Student: The target is a bacterial thiamine-binding protein domain-containing protein, possibly just one domain of it: MIAEISVVPVGEEVDLASHVAKVIKVIHESGLDYKLNAMSTVVEGDSDSVFDLIKKCHNTMLETAQRVYTVIKLDERKDTDKKVKMIEHKVRSAEKELEKILKK

The starting binder is a nanobody: QVQLVESGGGLVQTGDSLRLSCAASGRTSYIQAMGWFRQAPGKERELVAAIYFFDDKTYYADFAKGRFTISRDNAKNMLYLRMSSLKPEDTAVYYCAATEIHWTRLEESSFDYWGQGTQVTVSS

This is the structural model for those sequences.
Amino acid sequence: MIAEISVVPVGEEVDLASHVAKVIKVIHESGLDYKLNAMSTVVEGDSDSVFDLIKKCHNTMLETAQRVYTVIKLDERKDTDKKVKMIEHKVRSAEKELEKILKK
Amino acid sequence: QVQLVESGGGLVQTGDSLRLSCAASGRTSYIQAMGWFRQAPGKERELVAAIYFFDDKTYYADFAKGRFTISRDNAKNMLYLRMSSLKPEDTAVYYCAATEIHWTRLEESSFDYWGQGTQVTVSS
């Protein structure tokens, strides 16, 4: 399972960076592969671990923020049995198709 | 985009020490890990050592443990490999590599950016 997670505190502008850092620490400690992006983090792992991490990220932000706005995108494939690194594969697949378009 | 340039390779004698350097430039703020790989003639490229940027946790191949030290200077965007007690079997092209993904297991396919390589030759 791949999840793109965006956890945004509402009303806590002064400490935004410290709030985000706490969530990033939770993601790091999950033991899942992850990629930090400008507005989100992509994680990859088994379904139960990913959903558990999502809940922890949201609740961690709620400990210090009055309101939390969380956006989640999920991608799950039933028959992926090869050791394919999906977090990198999605990005590289798109880059490869773009290269074909730009070269022609 | 990240560009990596290795330096510090050369010809040395068995038992000598050598320090490799890798300068990272471009969009380096998203790097999560860097590593050193080597490729001897007729062999597959293999991991020598790696370091995670989050906590500076390091990994070493068995042949490197106790002889090689990976380190970095974040302010200068530099990665280092200090090699000591060099042996003829350490003769290889050494590559610097980087990834923007925090992988729980680092292998050759984990790395997105690669340097051109620097030759290390250890004579008997």
């Amino acid at each position: 399972m791949i999840a793109e997670i965006s956890v945004v505190p509402v009303g806590e502008e002064v400490d935004l960076a410290s709030h985000v850092a706490k969530v990033i620490k939770v993601i790091h400690e999950s033991g899942l592969d992850y990629k930090l992006n400008a507005m989100s983090t992509v994680v990859e792992g088994d379904s139960d671990s990913v959903f558990d991490l999502i809940k922890k990220c949201h609740n961690t932000m709620l400990e210090t923020a009055q309101r939390v706005y969380t956006v989640i995108k999920l991608d799950e494939r039933k028959d992926t049995d090869k050791k394919v690194k999906m977090i990198e594969h999605k990005v590289r697949s798109a880059e490869k198709e773009l290269e074909k378009i730009l070269k022609k | 985009q990240v560009q990596l340039v290795e330096s510090g390779g050369g010809l040395v004698q068995t038992g000598d020490s050598l320090r490799l350097s890798c300068a990272a430039s471009g969009r380096t703020s998203y790097i999560q890990a860097m590593g050193w790989f080597r490729q001897a003639p007729g062999k597959e490229r293999e991991l020598v050592a790696a370091i995670y940027f989050f906590d500076d946790k390091t990994y070493y191949a068995d042949f490197a443990k106790g002889r090689f030290t990976i380190s970095r200077d974040n302010a200068k965007n530099m990665l280092y490999l200090r090699m000591s007690s060099l042996k003829p079997e350490d003769t290889a092209v050494y590559y610097c590599a980087a990834t923007e993904i925090h992988w729980t297991r680092l292998e050759e396919s984990s790395f997105d950016y690669w340097g051109q390589g620097t030759q290390v030759t250890v004579s008997s």

Where do they meet?

Tutor: The site spans a target helix carrying I24, K25 and H28, the strand from D33 to L36 with its flanking loops, and a stretch including K83, K85, I87 and E88. The nanobody reaches it mainly through CDR3, with Y30 from CDR1 and F54 from CDR2. Numbering is sequential along each chain, not by an antibody scheme. All structures and binding outcomes here are computed, not measured.

Student: What does H102R do?

Tutor: Predicted affinity falls. Binder H102 lies against target H28 and Y34 and makes a backbone-to-backbone hydrogen bond with Y34. With arginine, no reliable pose emerges. A long, charged chain may be a poor substitute for a compact ring there.

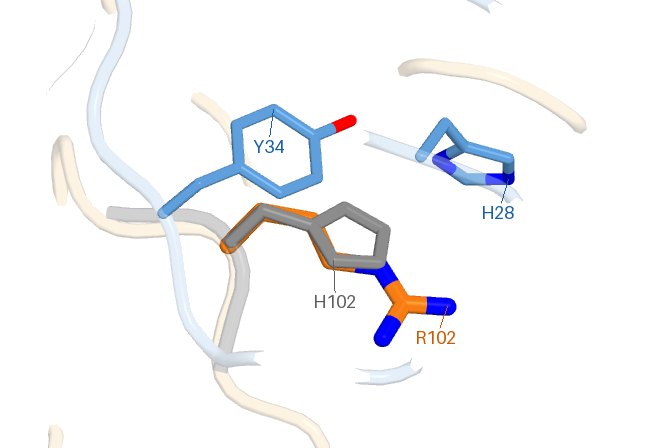
H102R beside target H28 and Y34, with the old side chain gray, the new one orange and target residues blue. Only one of the repeated predictions is pictured each time, with dashes for its possible hydrogen bonds; the text follows the consensus of the predictions, so the two can differ.

Student: And S109A?

Tutor: It ranks about level with the start. The serine only grazes target E88, and alanine makes no lasting contact, so little seems to be at stake. The serine stays.

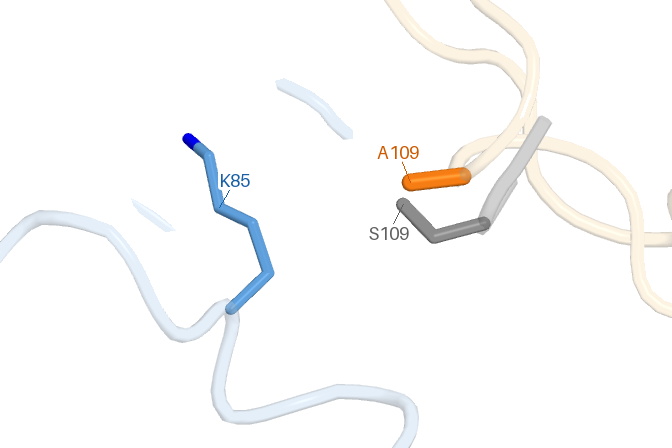
S109A, with target K85.

Student: What about F111V?

Tutor: That design ranks lower. Binder F111 hardly reaches target R92, yet with valine the binding position becomes uncertain. Direct contacts don't explain this, though the ring may support the shape of CDR3.

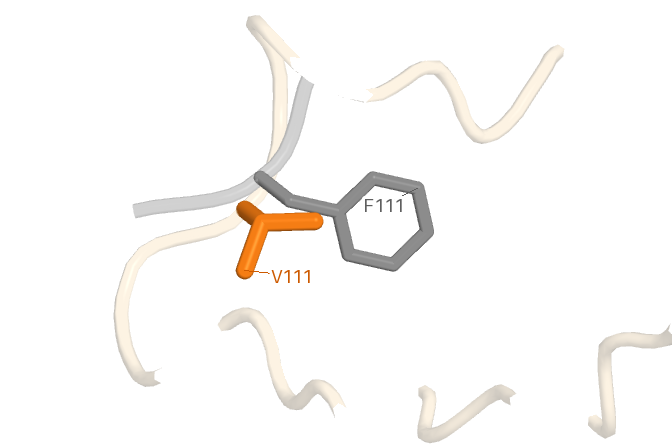
F111V, with no target residue near enough to draw.

Student: How does F54W fare?

Tutor: It is predicted to bind better and becomes the incumbent, the design that later swaps build on. Phenylalanine rests on target H28 alone. Tryptophan covers I24, K25 and H28 and hydrogen-bonds to H28. Its larger ring system, with an NH donor, seems to suit this helix face.

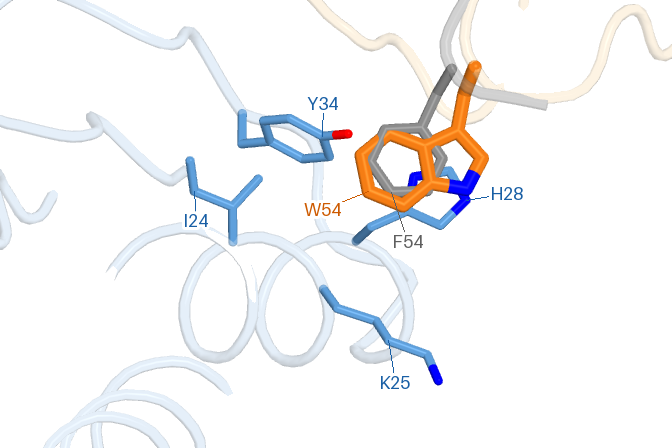
F54W among target I24, K25, H28 and Y34.

Student: What happens with H102Y+W103Q+E107R?

Tutor: Predicted affinity rises, and all three swaps carry forward. Y102 keeps the histidine's contacts. W103 lay against target D33, K85 and E88, whereas Q103 hydrogen-bonds to D33 and E88. E107 had no stable partner, but R107 forms a salt bridge with target E88 and a hydrogen bond to the K83 backbone.

Nearby, binder S109 gains a hydrogen bond to target E88, binder D112 no longer sits close to that like charge, and binder T104 loses its hydrogen bonds to target D33. A better polar match around E88 plausibly helps, but no single swap can take the credit.

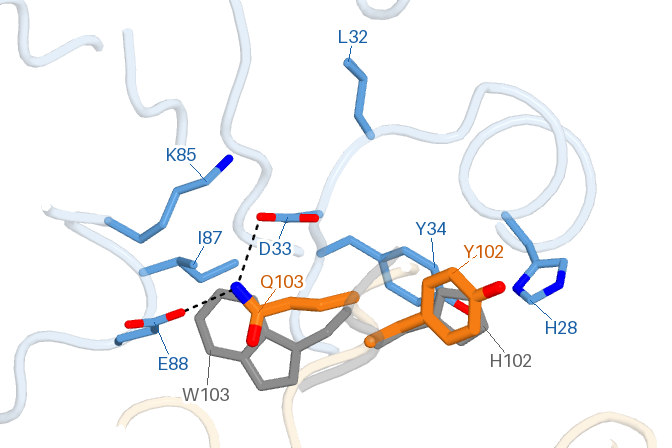
H102Y+W103Q, with target H28, D33, Y34, K85 and E88.

Student: And W54I+Q103Y+R107E?

Tutor: This ranks far below the incumbent. I54 touches only target H28. Y103 leans on target D33 and K85 without glutamine's hydrogen bonds, and E107 pairs with target K85 in place of E88. Binder T104 regains its bonds to D33, while S109 loses its bond to E88. The gains apparently cannot offset what is lost at the helix and E88.

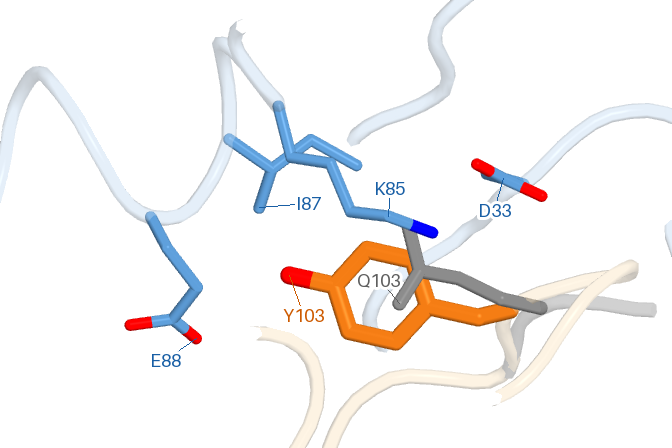
Q103Y, with target D33, K85, I87 and E88.

Student: What does Q32I do in CDR1?

Tutor: Predicted affinity falls sharply. Binder Q32 sits against target Y34, and the isoleucine design cannot be placed with confidence. A branched, nonpolar side chain may fit badly where a flexible amide lay.

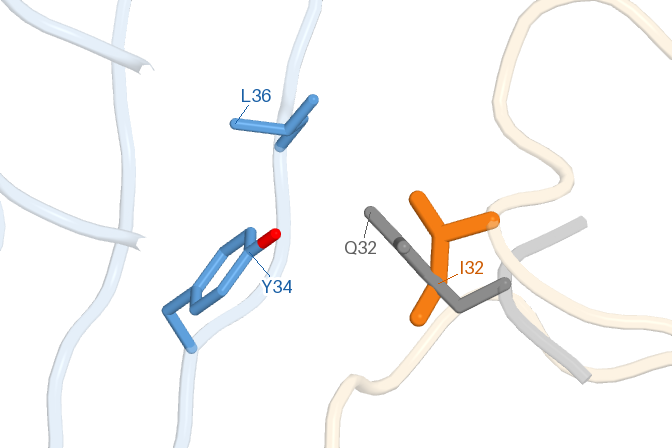
Q32I near target Y34 and L36.

Student: What about S109A on the present incumbent?

Tutor: Predicted binding is essentially unchanged, so the swap is not kept. Serine now hydrogen-bonds to target E88, which alanine merely brushes. That bond appears to be worth little, perhaps because binder Q103 and R107 already engage E88.

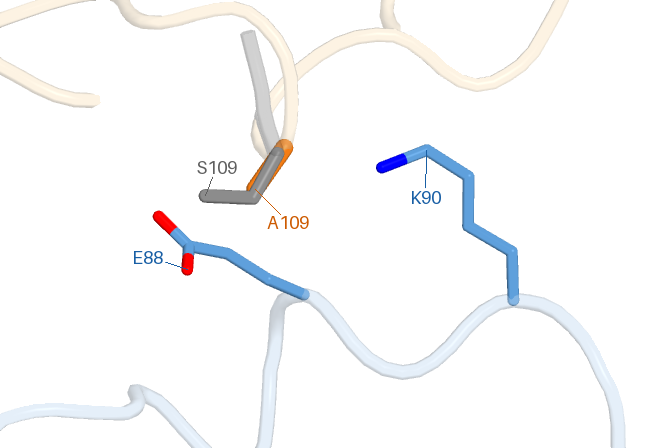
S109A, with target E88 and K90.

Student: And T104A+S109A+D112G?

Tutor: The design ranks higher and becomes the incumbent. Binder T104 only skimmed target G31 and D33, and alanine still skims D33. A109 gives up the bond to target E88, and G112 drops a faint contact with target K90. Binder R107 now also lies along target K85, while Q103 loses its packing against E88 but keeps the hydrogen bond.

Since S109A alone is neutral, the gain presumably involves the other swaps. Removing an acid near E88 or letting the loop resettle could help, but the contacts don't decide it.

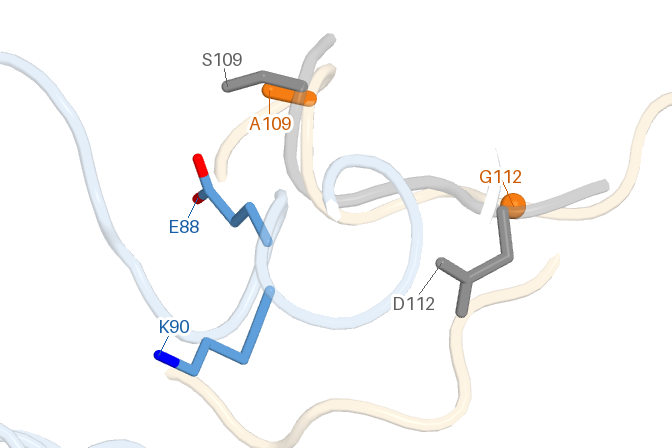
S109A+D112G, with target E88 and K90.

Student: How does Y102L compare?

Tutor: It is predicted to bind far worse. Tyrosine nestles against target H28 and Y34, and leucine yields no dependable pose. Leucine has the same backbone groups for bonding to Y34, so the side chain probably helps hold them in place.

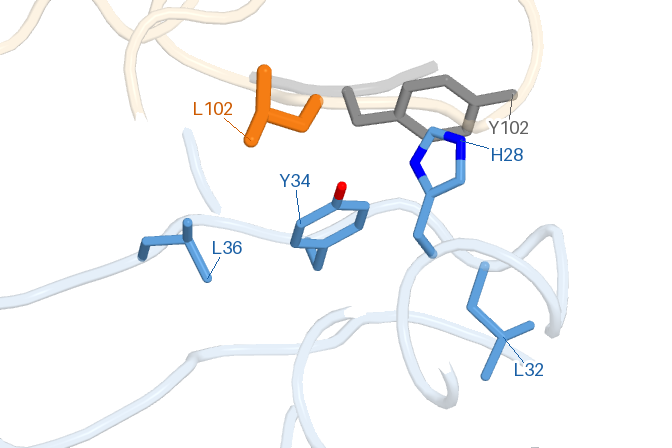
Y102L among target H28, L32, Y34 and L36.

Student: And W54T?

Tutor: It ranks lower. Threonine scarcely reaches target H28, giving up tryptophan's hydrogen bond and its coverage of I24 and K25. Binder Q32 also comes off target Y34. Threonine looks too small to span the helix face.

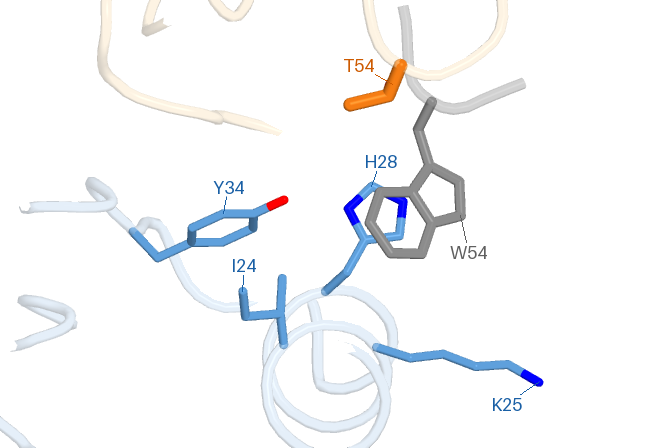
W54T, with target I24, K25, H28 and Y34.

Student: What comes of Y30V+E100W+I101D?

Tutor: Predicted affinity falls steeply. In the incumbent, Y30 lightly touches target L36, N37 and A38, E100 forms a salt bridge with target K35, and I101 fits against target K35, I87 and E88. The new design has no trustworthy pose. Losing the salt bridge and putting an acid beside I87 and E88 are both plausible causes, but they cannot be separated here.

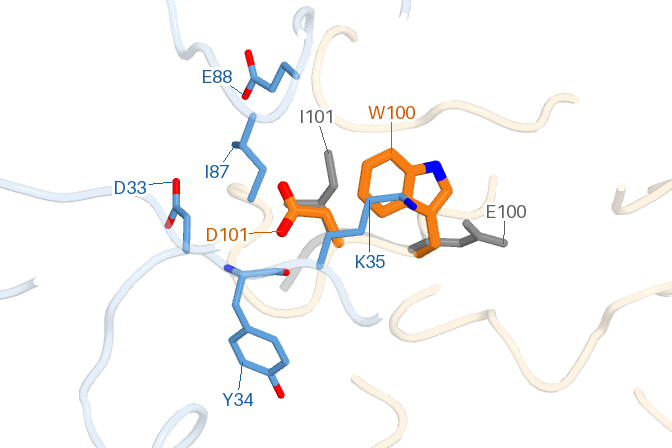
E100W+I101D laid onto the earlier design's pose, with target D33, Y34, K35, I87 and E88.

Student: What about Y30F+A109I+S110Y?

Tutor: It ranks much lower. F30 keeps only a slight touch on target L36. Binder positions 109 and 110, which just grazed target E88, find new partners: both meet target M86, I109 makes a backbone hydrogen bond to R92, and Y110 hydrogen-bonds to E44. Meanwhile binder Q103 loses its bonds to target D33 and E88, and R107 leaves target K85. The added bulk may pull CDR3 away from more valuable contacts.

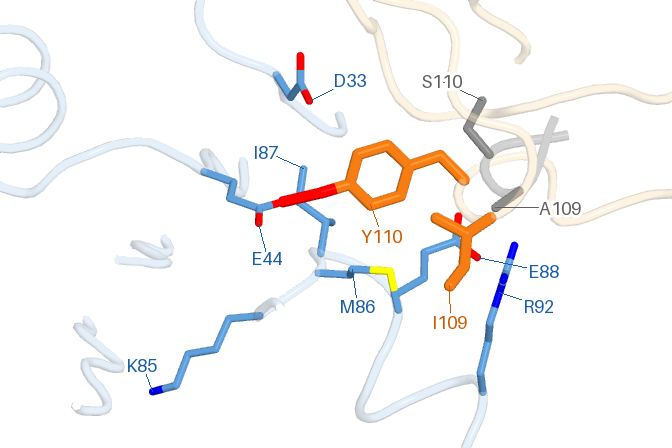
A109I+S110Y, with target E44, M86, E88 and R92.

Student: And Y102F+R107K+S110I?

Tutor: That design is predicted to bind much worse, and its placement is unresolved. It removes the hydroxyl from the ring beside target H28 and Y34, shortens the side chain that reaches target K83, K85 and E88, and adds bulk where serine brushed E88. Any of these could contribute.

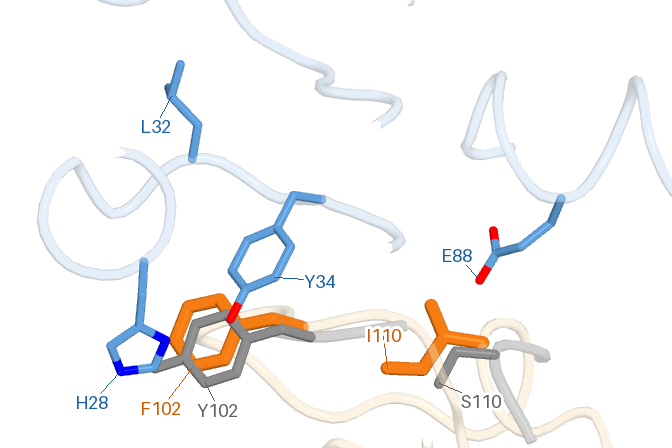
Y102F+S110I, with target H28, L32, Y34 and E88.

Student: How does W54I+I101M+S110T do?

Tutor: It ranks far lower, with no convincing bound arrangement. Isoleucine cannot make tryptophan's hydrogen bond to target H28, and flexible methionine replaces a branched side chain against target K35, I87 and E88. Binder S110 had little contact to lose. The result agrees with W54T, but doesn't isolate position 54.

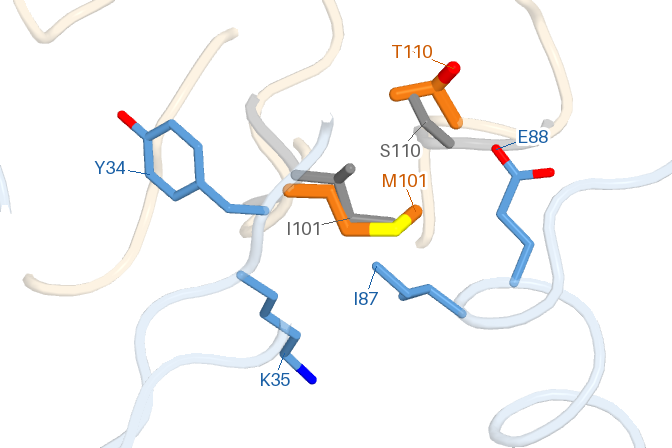
I101M+S110T, with target Y34, K35, I87 and E88.

Student: What does Y102N do?

Tutor: Predicted affinity falls a long way, and the nanobody finds no settled position. Asparagine is polar, but presumably lacks the broad ring surface that tyrosine offers target H28 and Y34.

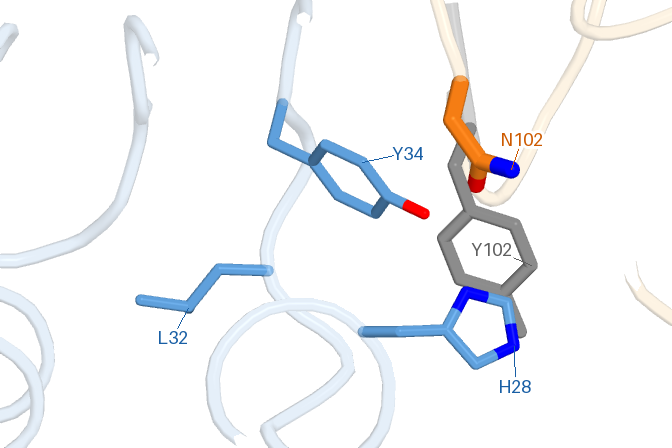
Y102N beside target H28, L32 and Y34.

Student: And Y102F by itself?

Tutor: It is predicted to bind far worse. Phenylalanine keeps the packing with target H28 and Y34 and the backbone hydrogen bond, and the only contact lost is between binder Q32 and target Y34. That hardly explains so large a drop. The hydroxyl appears to matter, perhaps by organizing neighboring binder residues.

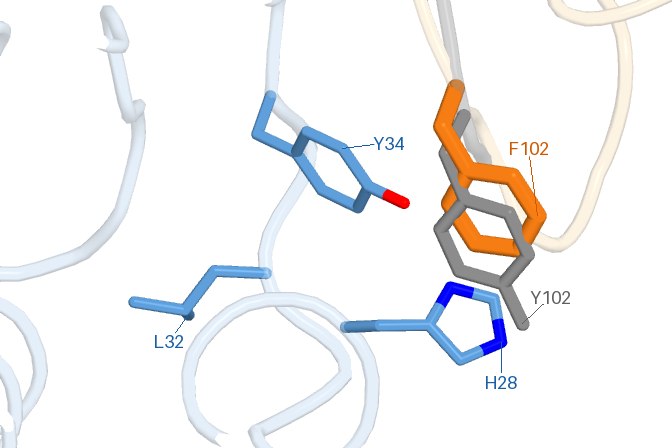
Y102F beside target H28, L32 and Y34.

Student: Which design comes out best overall?

Tutor: The one carrying F54W+H102Y+W103Q+T104A+E107R+S109A+D112G, which ranks far higher than the start and has a confidently predicted interface. Its sequence is: QVQLVESGGGLVQTGDSLRLSCAASGRTSYIQAMGWFRQAPGKERELVAAIYFWDDKTYYADFAKGRFTISRDNAKNMLYLRMSSLKPEDTAVYYCAATEIYQARLREASFGYWGQGTQVTVSS

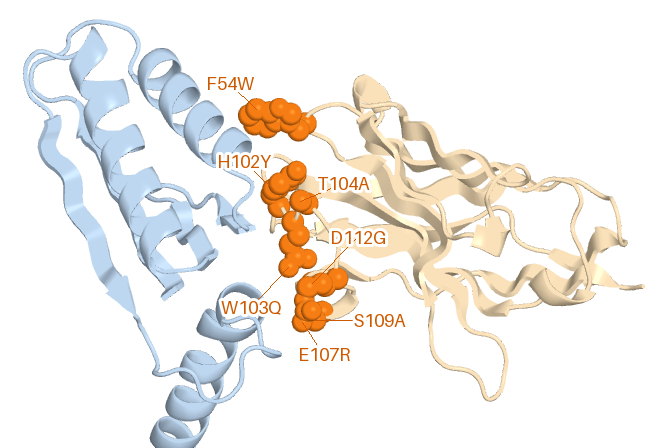
The whole final complex, with the target pale blue, the binder pale orange and side chains that differ from the start as orange spheres.

Student: So what does this target want from a binder?

Tutor: The predictions favor tryptophan at binder position 54, spanning target I24, K25 and H28. At 102, beside target H28 and Y34, they seem to favor an aromatic ring with a polar group: tyrosine, or histidine in the earlier designs. Around it, they favor keeping binder Q32 on target Y34, E100 paired with target K35, and I101 against target K35, I87 and E88. Hydrogen-bonding Q103 and positive R107 suit the target's acidic D33 and E88, although the evidence for 100, 101, 103 and 107 comes only from combined swaps. Small residues do well together at 104, 109 and 112.

The predictions argue against shrinking binder W54 or F111, putting isoleucine at 32, and using arginine, leucine, asparagine or even phenylalanine at 102. They also suggest caution with bulk at 109 and 110, where new contacts may come at the cost of the polar network around target D33 and E88.